Designing a minibinder against small ribosomal subunit protein bS6

The target was small ribosomal subunit protein bS6 from an unclassified Candidatus Omnitrophota bacterium, and the sequence used may represent one domain of it.

Target sequence: MNDYEGLFITKSDLKEEELKNVLKVITDVIAKNGGSVTKEENWGKRQLAYPIKKAKEAYYHKIDFTAPTDSITKMEGAYRLNADILRTMITRK

The site lay largely on the target's strands, which presented the hydrophobic L7, I9, W43, Y60 and M89 alongside the charged E5, R46 and R87. A helix contributed E76 and R80, and a loop contributed A49 and Y50.

Starting binder, 86 residues: GEELVDEAVEKARKLFRENGALDSEVEERLEDLRAFLFFALDNEIDLNAVKNKFIRNMRRYLGERYEDVVKEAEKILDEFIKEAMQ

Predicted complex (target, then binder):
């Protein structure tokens, strides 16, 4: 079990309910892979310097969590399959 | 802030392009780097952690053929971090 910072860039053109669902997917993937969320920070909408998948704006999220080291690649793979999650970076604290 | 990130990422992009290492995968990883260096500057996120993740991804993807290029990219990012931490 190690401490991680998960950095997520998600679509900005989501309704409030859809945004809540994306955040739930992020945390459910963590839990499914043996992790536990310790802190969630929403940074709100930000302008992108370059479009990501045609999006010019996105939401930025930081989620601190614990997880087994061997689960990180599986989480990253799951996030890449979600069309509402534009970019993910998980770094060890 | 933002101009330093853009400058560093563009220096790295130019480096990969000039050495024939710039393909669509490297472009995507460079855009991840841009987004998350910017993100890290606005928070208590270790800039070195973002750099190290990017460099590890490039070493894995590009392999031994491009190790000298990846080392130069790392130097570019180290200079950025030194300047950003002033």
């Amino acid at each position: 079990m190690n401490d991680y910072e998960g950095l997520f860039i998600t679509k900005s053109d989501l309704k409030e309910e859809e945004l809540k669902n994306v955040l739930k997917v992020i945390t459910d993937v963590i839990a499914k892979n043996g992790g536990s969320v310790t802190k969630e920070e929403n940074w709100g909408k930000r302008q992108l310097a370059y479009p990501i998948k045609k999006a010019k704006e996105a939401y930025y999220h930081k989620i601190d969590f614990t997880a087994p080291t061997d689960s990180i690649t599986k989480m990253e793979g799951a996030y890449r399959l979600n069309a509402d999650i534009l970019r993910t970076m998980i770094t060890r604290k | 802030g933002e101009e330093l990130v853009d400058e560093a990422v563009e220096k790295a992009r130019k480096l990969f392009r000039e050495n024939g290492a710039l393909d669509s995968e490297v472009e995507e990883r460079l855009e991840d780097l841009r987004a998350f260096l910017f993100f890290a500057l606005d928070n208590e996120i270790d800039l070195n952690a973002v750099k190290n993740k990017f460099i590890r991804n490039m070493r894995r993807y590009l392999g031994e053929r491009y190790e000298d290029v990846v080392k130069e990219a790392e130097k570019i990012l180290d200079e950025f971090i030194k300047e950003a931490m002033q």

The binder initially met this site through its second and third helices and the loop between them. Every structure and outcome below was computed, and no binding was measured. Each step mutated the current lead, the best design up to that point, and was compared with it.

Step 1. F39->L was predicted to be very helpful. In the binder's second helix, F39 had rested against target L7, W43 and Y60, and leucine kept W43 and Y60 while giving up L7. Elsewhere, binder E25 gained a salt bridge to target R80, binder R29 settled against R80, and binder E44 replaced N43 against target W43, although binder A49 lost its packing on target T91. The smaller hydrophobic side chain may have let the helix seat better. This variant became the current lead.

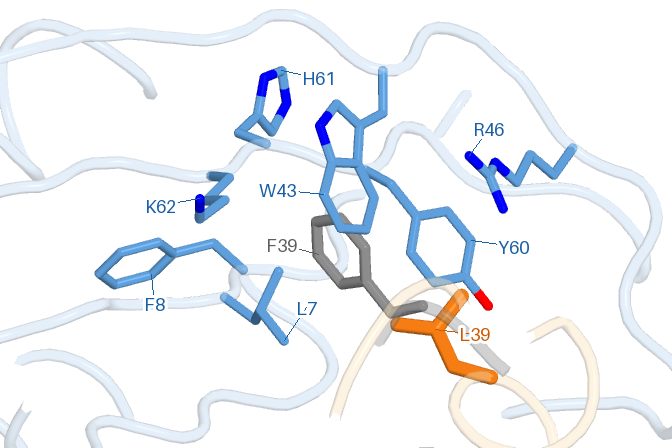
F39->L near target L7, W43 and Y60, with the old side chain in gray, the new one in orange and target residues in blue. Only one of the repeated predictions is pictured each time, with dashes for its possible hydrogen bonds; the discussion ignores those that don't recur across predictions.

Step 2. D32->H was predicted to be strongly harmful. Binder D32, in the second helix, had formed a salt bridge with target R87, and with histidine the binder could no longer be placed reliably. A bulkier, mostly neutral ring was probably a poor substitute for a carboxylate beside arginine.

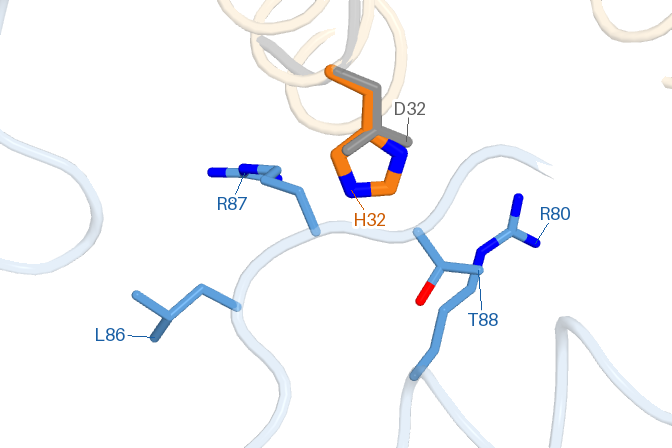
D32->H near target R80 and R87, with the variant laid onto the earlier design's pose.

Step 3. L39->T + R60->A came out as very harmful in the prediction. Binder L39 had packed against target W43 and Y60, while binder R60, in the third helix, had only grazed target T73. The variant had no dependable binding position. Short, polar threonine may have covered the aromatic pair poorly, but the two mutations were not tested separately.

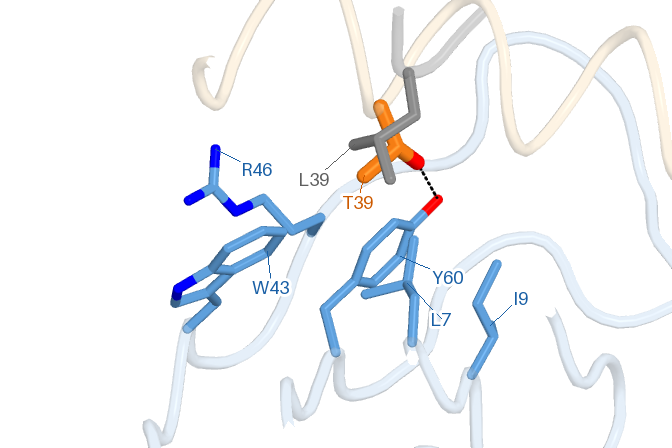
L39->T beside target L7, W43 and Y60.

Step 4. E28->D was predicted to be harmful. Binder E28, in the second helix, had made a salt bridge to target R87, whereas aspartate hardly reached it. Since the charge was unchanged, the likely cost was the shorter side chain.

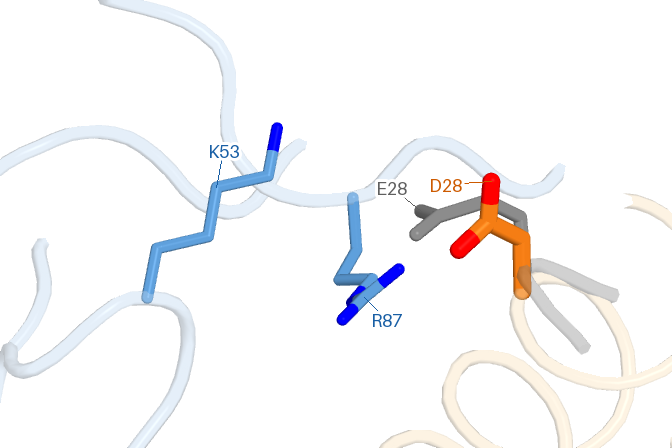
E28->D with target R87 and K53.

Step 5. For E2->F + R34->Q, the predicted effect was harmful. Binder E2, in the first helix, had brushed target A49, and phenylalanine found no lasting partner. In the second helix, glutamine lay against target Y50 as R34 had. Binder E31 gained a salt bridge to target R87 and binder N43 engaged target W43 and R46, but binder E44 lost both of those partners and binder R29 left target R80. The exchange may have been unfavorable, though it could not be traced to either mutation.

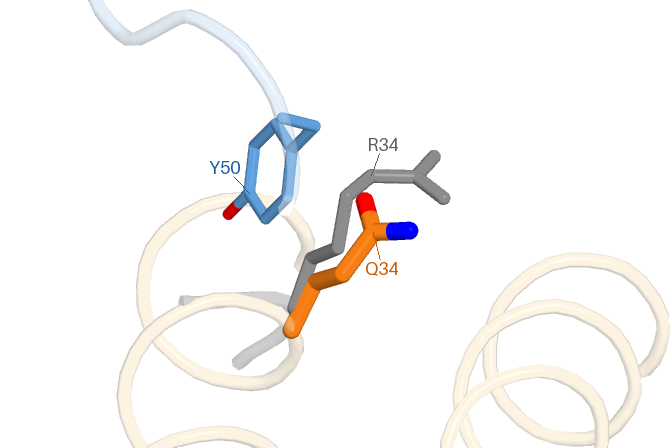
R34->Q next to target Y50.

Step 6. E31->Q + V50->D was predicted to be severely harmful. Binder E31, in the second helix, had shared a backbone hydrogen bond with target Y50, and binder V50, in the third, had packed against target M89. No reliable complex emerged. Putting a charge against methionine was a plausible cause, though the loss of E31's charge could also have mattered.

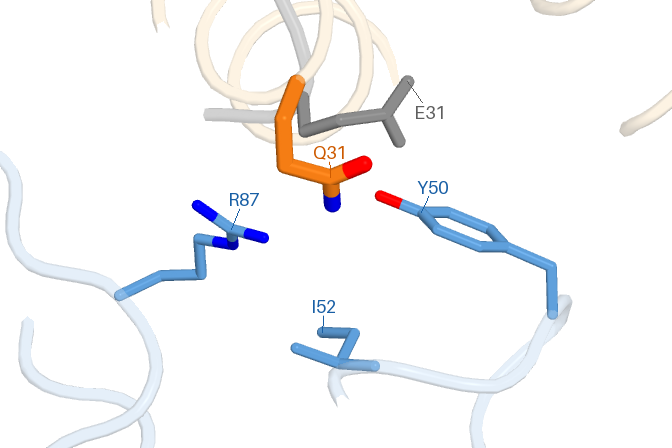
E31->Q near target Y50, I52 and R87, with the variant laid onto the earlier design's pose.

Step 7. The prediction for F38->V + E44->L was harmful. Binder F38, in the second helix, had lain against target A49 and Y50, and valine held neither. In the binder's loop, leucine kept E44's packing on target W43 but could not form its salt bridge to target R46. Binder E2 and D6 moved in on the target's A49 and Y50, while binder A35 lost its backbone hydrogen bond to Y50. The missing ring, the missing charge or both could have been responsible.

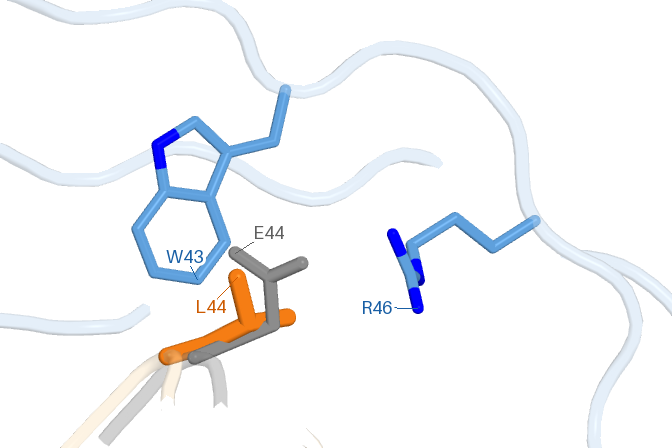
E44->L beside target W43 and R46.

Step 8. F38->Y + A49->K was predicted to be helpful. Tyrosine preserved the ring's packing against target A49 and Y50. In the third helix, binder A49 had scarcely touched target T91, whereas the longer, positive lysine formed a salt bridge with target E5. That new pair was an appealing explanation, but the tyrosine might also have contributed. Both mutations were carried into the current lead.

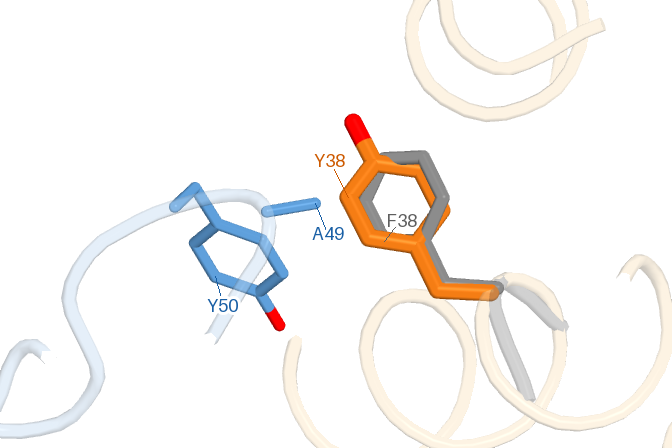
F38->Y against target A49 and Y50.

Step 9. E2->D + E31->Y was harmful, according to the prediction. Binder position 2 lost its faint contact with target A49. At binder position 31, the backbone hydrogen bond to target Y50 gave way to glancing contacts with Y50 and R87. The tyrosine thus removed a negative charge without finding a firm place for its ring, which may have accounted for some of the decline.

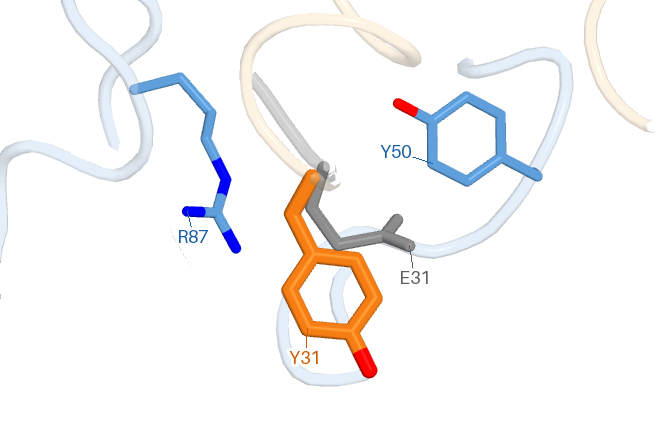
E31->Y near target Y50 and R87.

Step 10. K53->A was predicted to be harmless, with no real change. Binder K53, in the third helix, had formed a salt bridge with target E76, packed against M89, I90 and T91, and hydrogen-bonded to the I90 backbone. Alanine kept only the packing on M89 and T91. However, binder R56 took over the bridge to E76 and binder K49 settled against target T91 and K93, which may have compensated. The current lead kept K53.

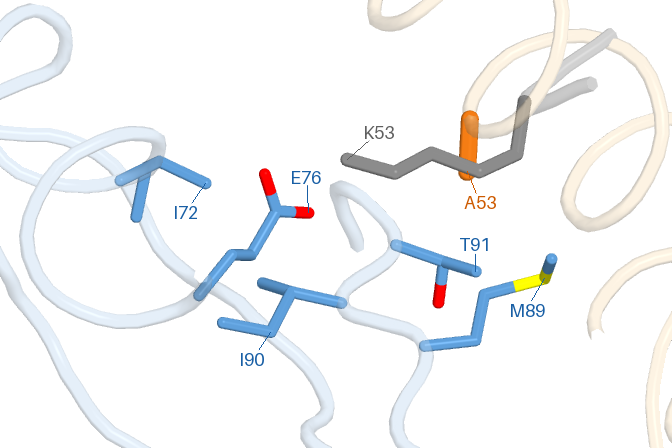
K53->A with target E76, M89, I90 and T91.

Step 11. V50->L made little predicted difference and counted as harmless. Leucine packed against target M89 as valine had, suggesting room for a somewhat larger hydrophobic group. Gains and losses elsewhere appeared to balance: binder E31 gained a hydrogen bond to target Y50, for example, while binder E25 lost its bridge to target R80. The mutation was not carried forward.

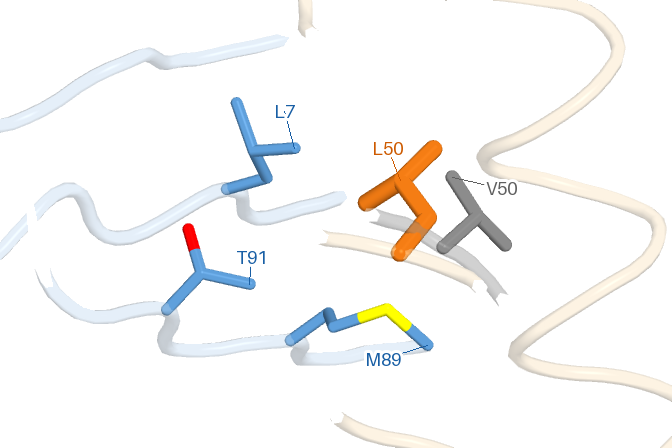
V50->L near target L7, M89 and T91.

Step 12. E3->Y + E64->A was predicted to be helpful. Neither binder position, one in the first helix and one in a loop, had steady contact with the target before or after, so the contacts did not explain the gain. This variant became the current lead.

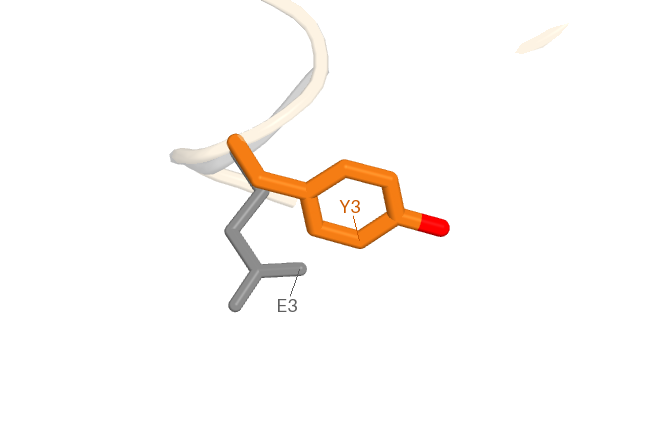
E3->Y, with no target residue close enough to be drawn.

Step 13. E25->K + K49->L was predicted to be highly harmful. Binder E25, in the second helix, had paired with target R80, and binder K49 with target E5. Neither replacement could make the same salt bridge, and the binder's placement became uncertain. Lysine might also have been repelled by R80, but the share of each mutation was unknown.

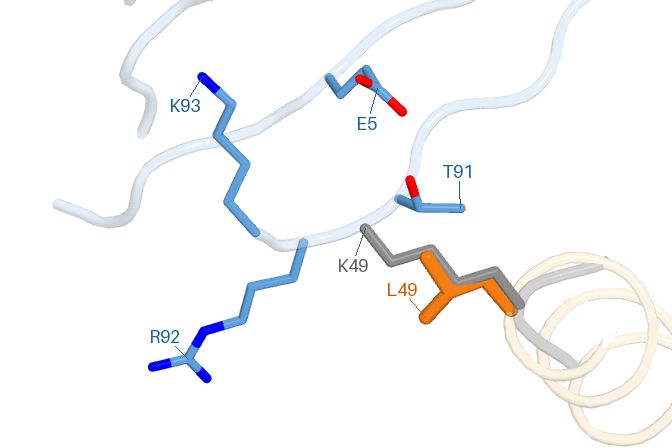
K49->L near target E5, T91 and K93.

Step 14. K49->T + K53->P had a large, harmful predicted effect. Threonine lost the bridge to target E5 and lay against target W43 instead. Proline still touched target M89 and T91 but lacked the bridge to E76 and the hydrogen bond to the I90 backbone. The binder shifted, bringing its F36 against target F8 and Y60 and taking its E25 and R29 off target R80. Since alanine had been tolerated at position 53, helix distortion by proline or the loss of K49 seemed likelier causes than the loss of K53 itself.

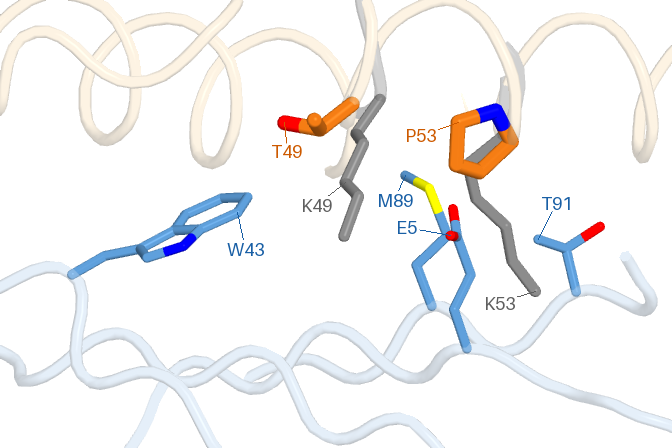
K53->P + K49->T with target E5, W43, M89 and T91, and the old binder laid onto the new pose.

Step 15. F36->T was predicted to be very harmful. From the second helix, binder F36 had spread across target L7, I9, R87, T88 and M89. With threonine, no trustworthy binding position remained. A small polar side chain probably could not fill this largely hydrophobic patch.

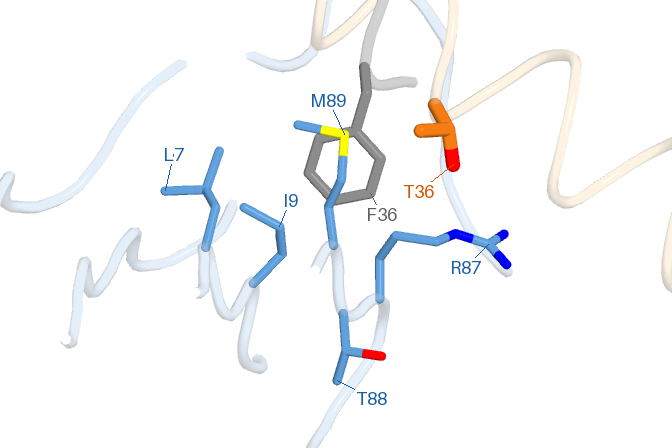
F36->T among target L7, I9, R87, T88 and M89.

Step 16. The predicted effect of E31->R was strongly harmful. Both the old and the new binder side chain only skimmed target Y50 and R87, so direct contacts did not explain it. Repulsion from R87 was a possibility, and it fitted the observation that every variant removing this negative charge had fared worse.

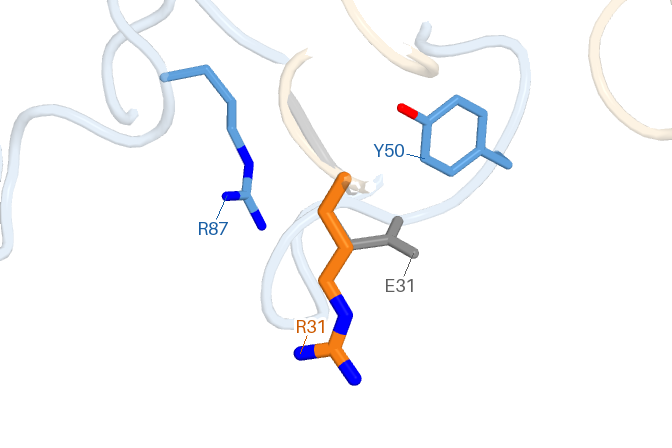
E31->R near target Y50 and R87.

Step 17. F36->K was predicted to be severely harmful. The ring's packing against target L7, I9, R87, T88 and M89 was replaced by no well-defined interface. Lysine was long but charged, and would have sat close to R87. Together with the threonine result, this suggested that the patch needed a large nonpolar group.

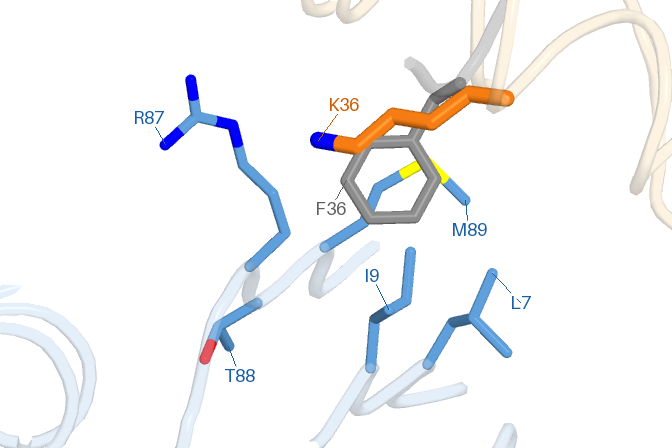
F36->K among target L7, I9, R87, T88 and M89.

Step 18. D32->Q + K53->E came out as very harmful in the prediction. At binder position 32, glutamine traded the salt bridge to target R87 for a hydrogen bond to the target's T88 backbone. At position 53, glutamate still packed on target T91 but brought a like charge close to E76. Binder E28 also left R87 for target R80, and binder R29 paired with E76. The lost bridges to R87 and the new repulsion were both plausible causes, and neither was isolated.

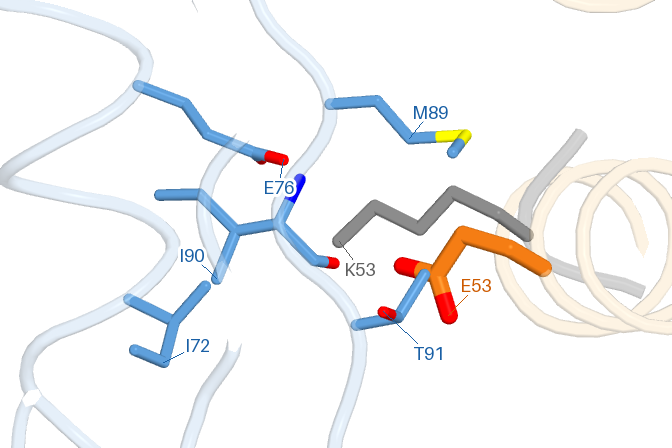
K53->E with target E76, M89, I90 and T91.

The best design was the lead from step 12, carrying E3->Y + F38->Y + F39->L + A49->K + E64->A. Its modelled interface was confident, and it was predicted to be far better than the starting binder.

Final sequence: GEYLVDEAVEKARKLFRENGALDSEVEERLEDLRAFLYLALDNEIDLNKVKNKFIRNMRRYLGARYEDVVKEAEKILDEFIKEAMQ

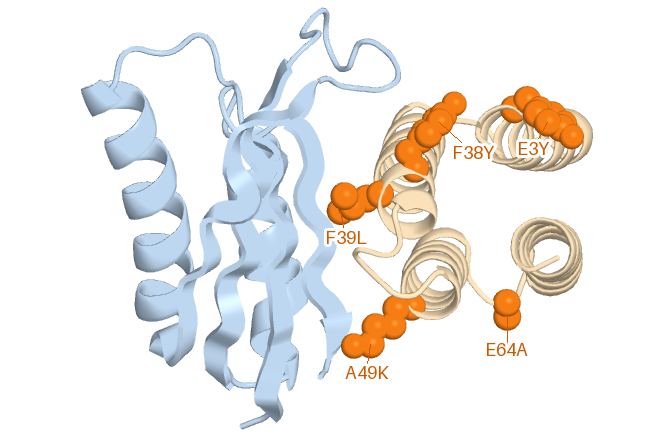
The final complex, with the target in pale blue, the binder in pale orange and side chains that differ from the start as orange spheres.

For this target, the predictions favored a hydrophobic center ringed by matched charges. At the center, they favored binder F36 over target L7, I9 and M89, and leucine rather than phenylalanine at binder 39 against target W43 and Y60. The better designs also had valine or leucine at binder 50 against target M89, and an aromatic ring at binder 38 against target A49 and Y50.

Around the edge, they favored acidic binder residues facing the target's arginines: D32 and the full length of E28 at R87, with E31 nearby. Binder E25 at target R80, E44 at R46 and K49 at E5 fitted the same charge matching, though those positions were only changed alongside others. Binder K53 could give way to alanine, perhaps because R56 covered target E76. The predictions argued against polar or charged side chains at binder 36 and against removing negative charge near target R87. Less certainly, they also disfavored polar residues at binder 39 and 50, like charges facing target R80 or E76, and proline in the binder's third helix.